Reshaping an antibody interface with a Staphylococcus cyclophilin-like fold protein

The starting design is an antibody Fv set against a cyclophilin-like fold protein from Staphylococcus. Its heavy chain (HC) lies mostly over a patch of strands and the loops beside them, while its light chain (LC) meets a neighboring group of loops. All structures and changes in binding described here come from computation, not from experiment.

The target sequence, which may be one domain of the full protein: MELTMKEINNNEKYHNFSQNFSTNPQFMKQINKGDIMLYQDNCLVIFYKDFKTNIKYTPIGKINNMENLGIINHSSEITVSFKI

The starting design: VH: DVQLQESGPSLVKPSQTLSLTCSVTGDSVERRYWSWIRKFPGNRLEYMGFVDYNDGTYYNPSLKSRISITRDTSKNQYYLDLNSVTTEDTATYYCANYNLEYWGQGTLVTVSA VL: DIVLTQSPATLSVTPGNSVSLSCRASQSVDDFLHWYQQKSHESPRLLIKYADTLESGIPSRFSGSGSGTDFTLSINSVETEDFGMYFCQQTDTFPETFGGGTKLEIK

This is the structural model for those sequences.
């Protein structure tokens, strides 16, 4: 599946779904580049920097290919392909 | 560079609503989360709350029923409304991004009859 | 709410000397403790984030240490531009809170 993702906070890209998902918000404290999270109940977030946060997320997964994350930092909008 | 500037009245009467605007330049208001902070006489700082990218709001419980933070992405601004003010709300009000990396210059609001 | 107690309230120092400012939390905040400088007629300026990480553009004479409940901001070889107020802030537990500040002044 392909998603168009927008920039937020200079450390993450997000996609808003039109539907809501089940959540298990956790205080992650440490975000690592490549982490994939759900913010609130409909916002998929991909992080491209390491940083600390007090925002809660529902953990989803992690990106397997890390070498392209630096390029993500330079774009306001990207398209991301997910393979399962 | 991101720059923030507060604007609004410097004098508000008790029981009225304090309304402030933060104008953002150098970035889009929709690309960050945005906060309001105030500094009381005597150097006490209070974190008031923030608005996220999806108009979700998070308010200090001490202000919960009185505070509203909103934004207008077409004007690149976000706002503070504080209802039913008293003289204890006299403070310098700052806008800032969520992580408090960029701050406005601050605006003194005096609440007095 | 988490109370942050800063000490001393006022610290007098001759430029060129080094100082340490204390911030103590009423309960553990892990390393979610940040330091700000505020000079007269200016807005606060972020110095140190997450106890020990220097913010971009801040001189290396500033450093932070500590975790849990006891935190220190250190300034090596104080310069005249460093005088002003210093605040700590915790972001571990909502609502976020600030310390009462330490005034750094010329001796």
């Amino acid at each position: 599946m392909e998603l168009t993702m927008k920039e937020i906070n200079n450390n993450e890209k997000y996609h808003n779904f039109s539907q809501n998902f089940s959540t298990n918000p956790q205080f992650m404290k440490q975000i690592n580049k490549g982490d994939i999270m759900l913010y609130q109940d409909n916002c998929l977030v991909i992080f491209y920097k390491d940083f600390k946060t007090n925002i809660k997320y529902t953990p989803i997964g992690k990106i397997n290919n890390m070498e392209n994350l630096g390029i993500i930092n330079h774009s306001s909008e990207i398209t991301v392909s997910f393979k399962i | 560079d991101v720059q923030l500037q507060e604007s609004g009245p410097s004098l508000v009467k008790p029981s009225q609503t304090l309304s402030l605007t933060c104008s953002v330049t150098g970035d889009s208001v929709e690309r960050r989360y945005w906060s309001w902070i105030r500094k009381f006489p005597g150097n006490r700082l209070e974190y008031m709350g923030f608005v996220d990218y999806n108009d979700g709001t998070y308010y200090n419980p001490s202000l919960k029923s009185r505070i509203s933070i909103t934004r207008d992405t077409s004007k690149n601004q976000y706002y503070l409304d504080l209802n039913s003010v008293t003289t204890e709300d006299t403070a310098t009000y700052y806008c800032a991004n969520y992580n408090l990396e960029y701050w406005g210059q601050g605006t003194l609001v005096t609440v007095s009859a | 709410d988490i109370v942050l107690t800063q000490s001393p309230a006022t610290l007098s120092v001759t430029p060129g000397n080094s100082v340490s400012l204390s911030c103590r939390a009423s309960q553990s905040v892990d390393d979610f403790l940040h330091w700000y400088q505020q000079k007269s007629h200016e807005s606060p300026r972020l110095l140190i984030k997450y106890a020990d990480t220097l913010e971009s553009g801040i001189p290396s004479r500033f450093s932070g240490s500590g975790s849990g409940t006891d935190f220190t901001l250190s300034i090596n070889s104080v310069e005249t531009e460093d005088f002003g107020m210093y605040f700590c802030q915790q972001t571990d537990t909502f609502p976020e809170t600030f310390g009462g500040g330490t005034k750094l002044e010329i001796k």

Residues are numbered sequentially along each chain, not by an antibody scheme. HC Y33 and Y53 rest against target I8 and Y39, and HC D52 and Y58 hydrogen bond to target Y39 and Q40. LC F32 lies among target F27, K29 and the loop from K52 to N54. Around it, LC D30 and D92 form salt bridges with target K29, and LC D31 pairs with target K52. Each mutant is made from the current lead and compared with it, beginning with this design.

HC R31Y, in CDR-H1, comes out behind in the prediction. The arginine lies against target E7, and its backbone hydrogen bonds to that of target N9. The tyrosine cannot be placed reliably, so the contacts offer no firm explanation.

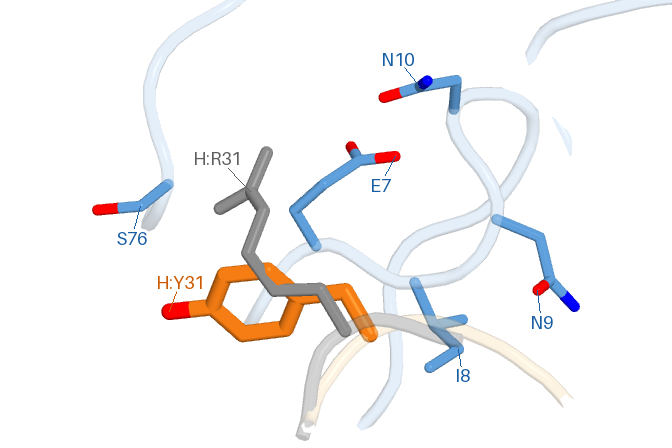
HC R31Y near target E7, I8, N9, N10 and S76, with the old side chain in gray, the new one in orange and target residues in blue. These views use one predicted model apiece and draw its polar contacts as dashes; the text goes by what most predictions agree on, which may be fewer bonds.

With LC D92Y, in CDR-L3, the modelled interaction gets much stronger. The aspartate's salt bridge to target K29 gives way to a ring that presses against both F27 and K29. Covering the phenylalanine and the lysine's hydrocarbon stem is probably worth more than the charge pair, especially with LC D30 available to partner that lysine. This mutant becomes the current lead.

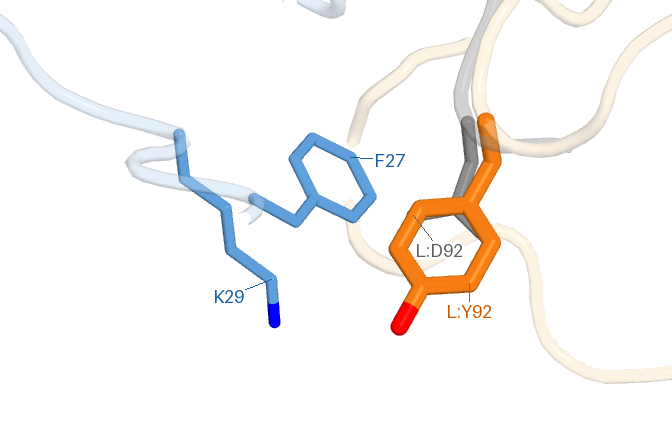
LC D92Y with target F27 and K29.

LC D31N, in CDR-L1, is computed to be strongly unfavorable. The aspartate forms a salt bridge with target K52, and asparagine offers nearly the same shape without the charge. That suggests the charge matters here, although the new side chain's position is uncertain.

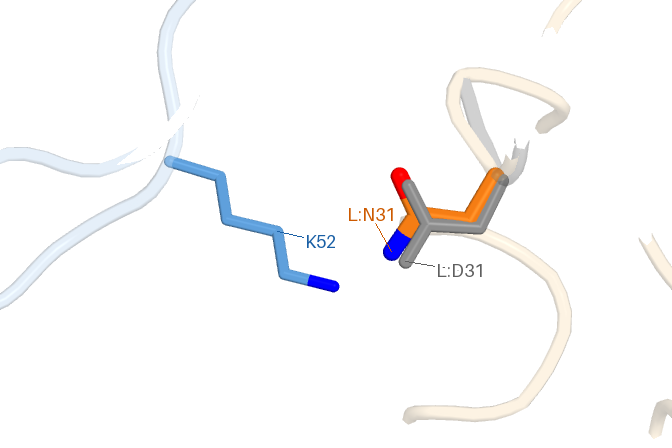
LC D31N, laid onto the earlier design's pose, beside target K52.

Next door, LC F32L weakens the modelled interaction. Phenylalanine touches target F27, K29, T53 and N54. Leucine keeps the others but no longer reaches T53, and LC Y92 loses its contact with target K29. A broad, flat ring seems to fill this space better than a smaller, branched side chain.

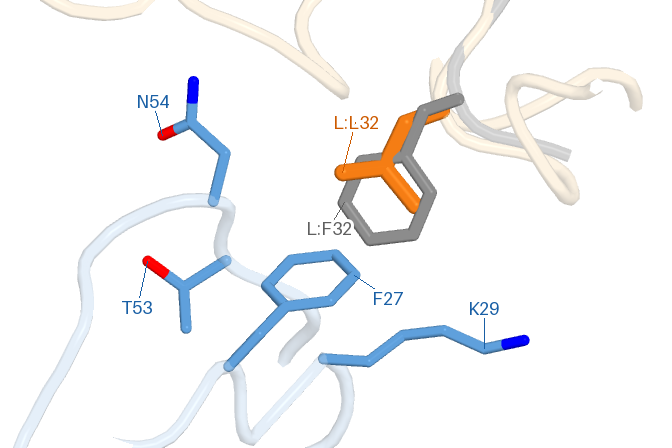
LC F32L among target F27, K29, T53 and N54.

HC Y98K, in CDR-H3, comes out ahead in the prediction. Like the tyrosine, the lysine hydrogen bonds to target N54 and leans on I55, so a ring is evidently not needed for either job. Elsewhere, HC R31 loses touch with target E7. These contacts do not explain the gain, but the substitution joins LC D92Y in the current lead.

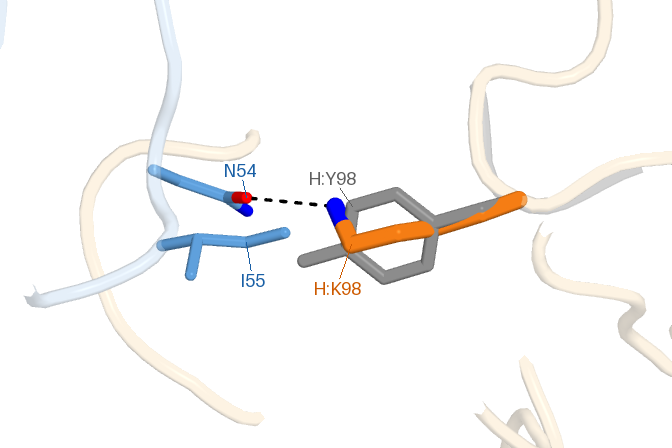
HC Y98K with target N54 and I55.

The CDR-H1 substitution HC Y33R is computed to be unfavorable. Tyrosine nestles against target I8, N9, Y39 and I55, with a backbone hydrogen bond to N9, whereas arginine retains only the I55 contact. HC D52 also loses its bond to target Q40, and HC Y53 its hold on target N16. A flexible, charged side chain appears to be a poor substitute for a ring on this largely hydrophobic patch.

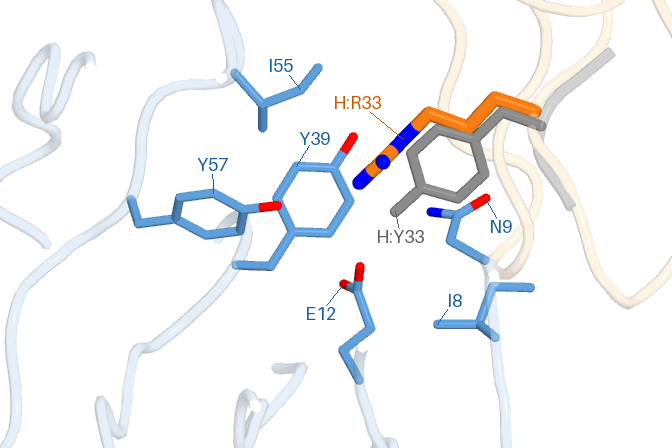
HC Y33R and the surrounding target residues, including I8, N9, Y39 and I55.

LC Y92T falls behind the current lead in the prediction. Where tyrosine covers target F27 and K29, threonine only grazes F27. New contacts from HC R31 to target E7 and from HC N54 to target N16 do not compensate. This suggests that the earlier gain at LC 92 owes something to the ring itself, beyond removal of the aspartate.

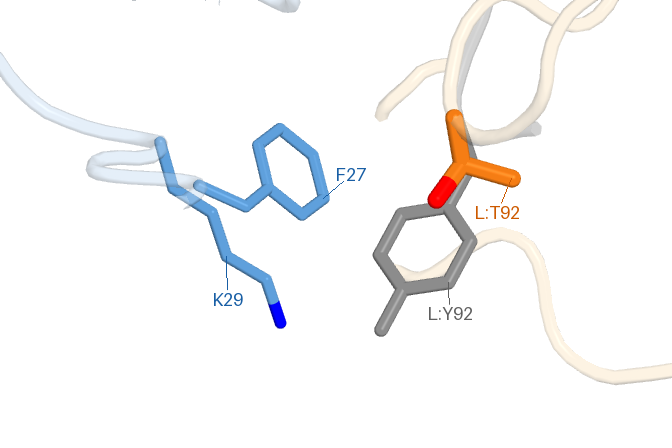
LC Y92T beside target F27 and K29.

With LC F32E, the modelled interaction gets much weaker. The ring that lay against target F27, K29, T53 and N54 is gone, and the model gives no dependable position for the glutamate. Despite the nearby target lysines, this site seems to call for hydrophobic bulk, which leucine partly supplied and an acid cannot.

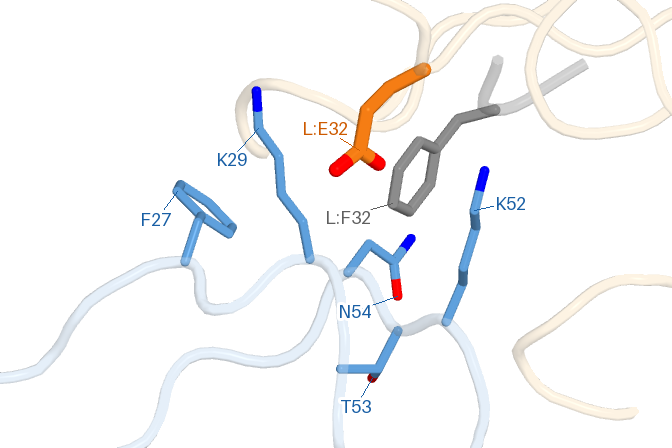
LC F32E with target F27, K29, K52, T53 and N54.

In CDR-L2, LC Y50D is computed to be unfavorable. Tyrosine lies along target K52 and hydrogen bonds to its backbone. Aspartate still touches the lysine, but loses that bond and forms no salt bridge, while contacts shift around target K52 and N16. Reach probably counts for more here than a complementary charge.

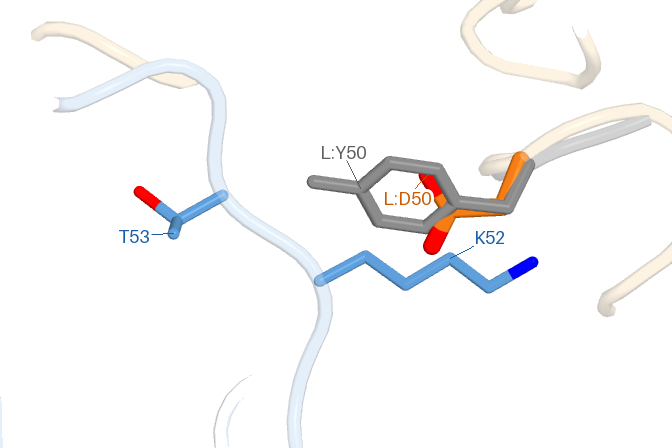
LC Y50D next to target K52 and T53.

HC Y53H, in CDR-H2, strengthens the modelled interaction. Tyrosine contacts target I8, Y14, N16, Y39 and C43, with a hydrogen bond to N16. Histidine keeps just I8, Y14 and Y39, but HC N54 now bonds to target N16, and HC R31 regains target E7. The smaller ring may preserve the useful packing while letting its neighbors settle. This substitution is carried forward in the current lead.

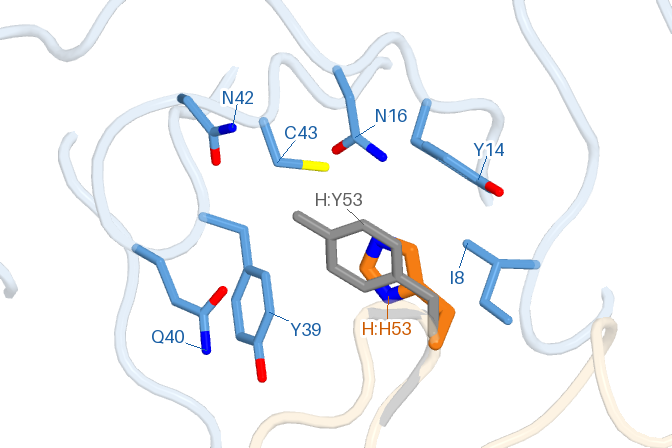
HC Y53H among target residues including I8, Y14, N16, Y39 and C43.

HC R32I, in CDR-H1, leaves the prediction essentially unchanged. Arginine only brushes target I8, N9 and N10, and isoleucine sits more closely against N9. The position seems peripheral, and the current lead keeps its arginine.

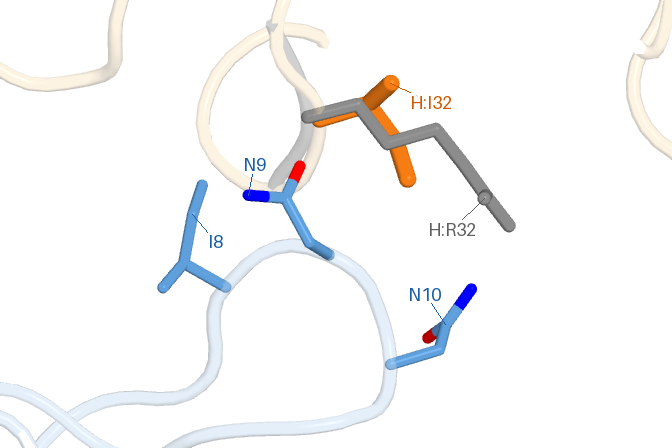
HC R32I alongside target I8, N9 and N10.

HC D52M, in CDR-H2, comes out far behind in the prediction. Aspartate touches target Y39 and hydrogen bonds to both Y39 and Q40. Methionine stays against Y39 but makes neither bond, and HC Y58 loses its own bonds to the same residues. The likely cost is a disrupted polar network.

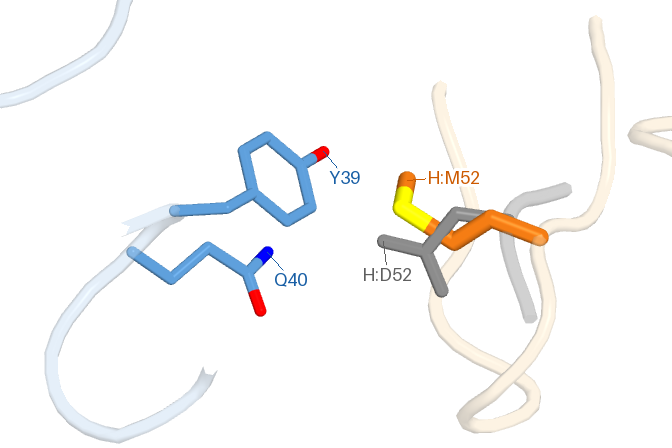
HC D52M with target Y39 and Q40.

At the same position, HC D52L is computed to be strongly unfavorable. Leucine is closer to aspartate in shape and still meets target Y39, but its side chain cannot hydrogen bond. HC Y58 loses its bond to target Q40, and HC N54 switches from target N16 to Q40. Shape alone is apparently not enough.

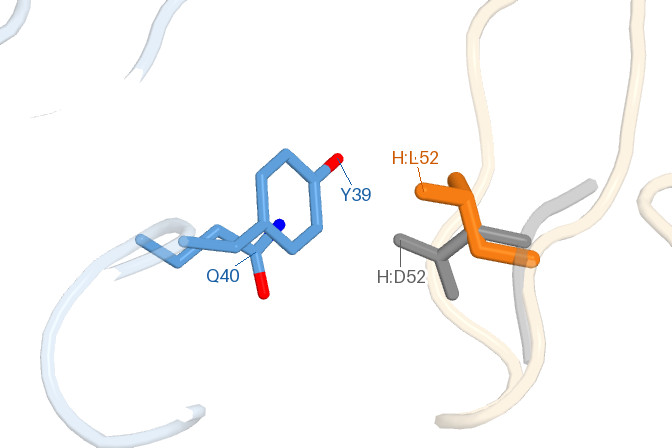
HC D52L beside target Y39 and Q40.

HC Y33W comes out about level in the prediction and is not kept. Tryptophan preserves the contacts with target I8, N9 and I55 and the backbone bond to N9. It also reaches Y39, which the tyrosine no longer does in the current lead. Set beside the arginine mutant, this points to a preference for an aromatic ring, with no reward for a larger one.

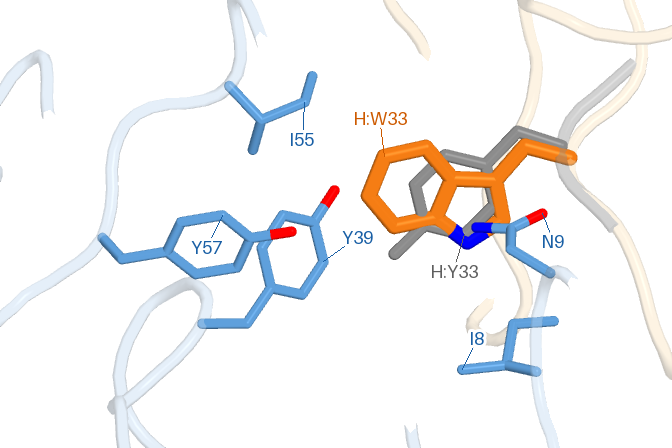
HC Y33W with target I8, N9, Y39, I55 and Y57.

HC R31Y, now made in the updated lead, has little effect on the modelled interaction. Tyrosine keeps the contact with target E7 and the backbone bond to N9, while giving up the arginine's contact with S76. The same substitution was unfavorable in the starting design, so its effect may depend on its surroundings. Arginine stays.

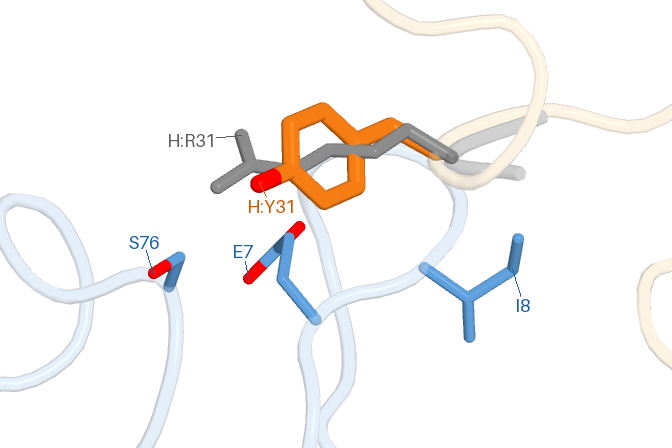
HC R31Y near target E7, I8 and S76.

The CDR-H2 substitution HC N54D is computed to be roughly neutral and is not adopted. Asparagine hydrogen bonds to target N16, whereas aspartate only skims N16 and N42. That bond seems to contribute little, which argues against crediting it alone for the gain from HC Y53H.

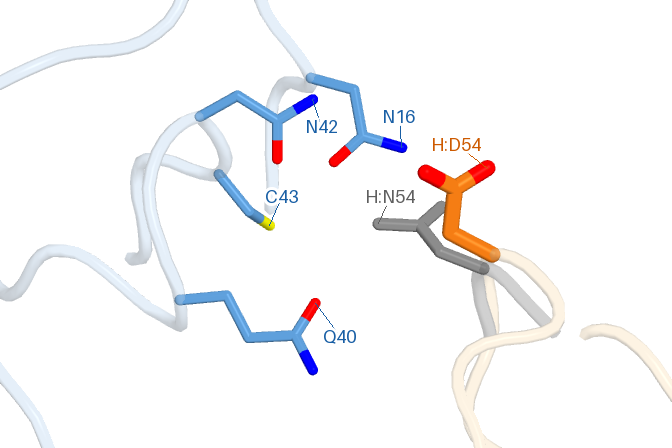
HC N54D with target N16, Q40, N42 and C43.

With HC Y58Q, also in CDR-H2, the modelled interaction holds about steady, and the current lead is unchanged. Tyrosine hydrogen bonds to target Y39 and Q40, while glutamine makes no lasting contact with the target. Those bonds appear dispensable, so the penalties at HC 52 probably stem mainly from losing the aspartate itself.

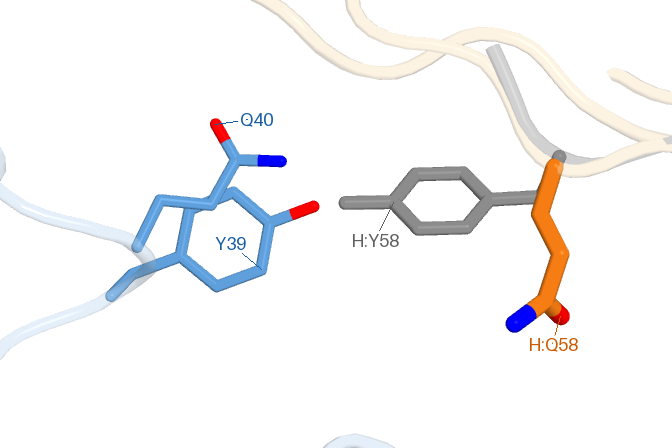
HC Y58Q next to target Y39 and Q40.

HC D52K makes the modelled interaction much weaker. Lysine still touches and hydrogen bonds to target Y39, but loses Q40. HC Y58 gives up its bonds to both, and HC N54 trades target N16 for Q40. Together with methionine and leucine, this suggests that the site needs a short, acidic hydrogen bond acceptor, a role that a long, positive donor cannot fill.

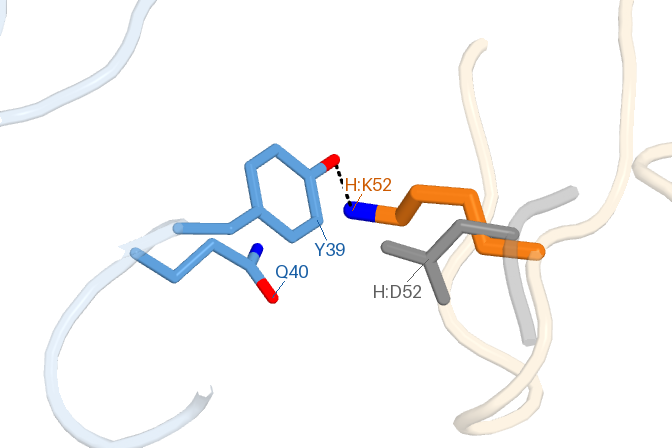
HC D52K with target Y39 and Q40.

The best design overall carries LC D92Y, HC Y98K and HC Y53H. It comes out far ahead of the starting design in the prediction, and its interface is modelled with confidence.

The final design: VH: DVQLQESGPSLVKPSQTLSLTCSVTGDSVERRYWSWIRKFPGNRLEYMGFVDHNDGTYYNPSLKSRISITRDTSKNQYYLDLNSVTTEDTATYYCANKNLEYWGQGTLVTVSA VL: DIVLTQSPATLSVTPGNSVSLSCRASQSVDDFLHWYQQKSHESPRLLIKYADTLESGIPSRFSGSGSGTDFTLSINSVETEDFGMYFCQQTYTFPETFGGGTKLEIK

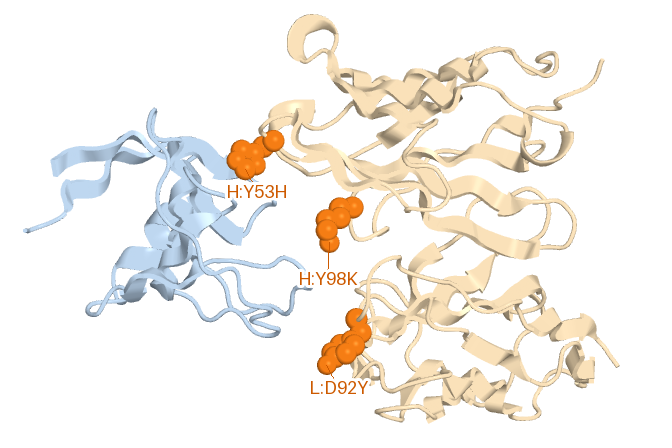
The whole final complex, with the target in pale blue, the binder in pale orange and the side chains that differ from the start as orange spheres.

Against this target, the predictions favor aromatic rings over the hydrophobic patches. Target F27 and K29 are best served by phenylalanine at LC 32 and tyrosine at LC 92. Around target I8 and Y39, they favor tyrosine or tryptophan at HC 33 and the compact histidine at HC 53. The key polar partners are aspartate at HC 52 for target Y39 and Q40, and aspartate at LC 31 with tyrosine at LC 50 for target K52. At HC 98, facing target N54 and I55, lysine is preferred to tyrosine.

HC 32, 54 and 58 each tolerate the substitution tried, and HC 31 does so in the improved design. What the predictions discourage is replacing the aspartate at HC 52 or LC 31, or trading the rings at HC 33, LC 32, LC 50 and LC 92 for nonaromatic side chains. A nearby target lysine is not reason enough to use an acid: at LC 32, 50 and 92, the ring is predicted to bind better.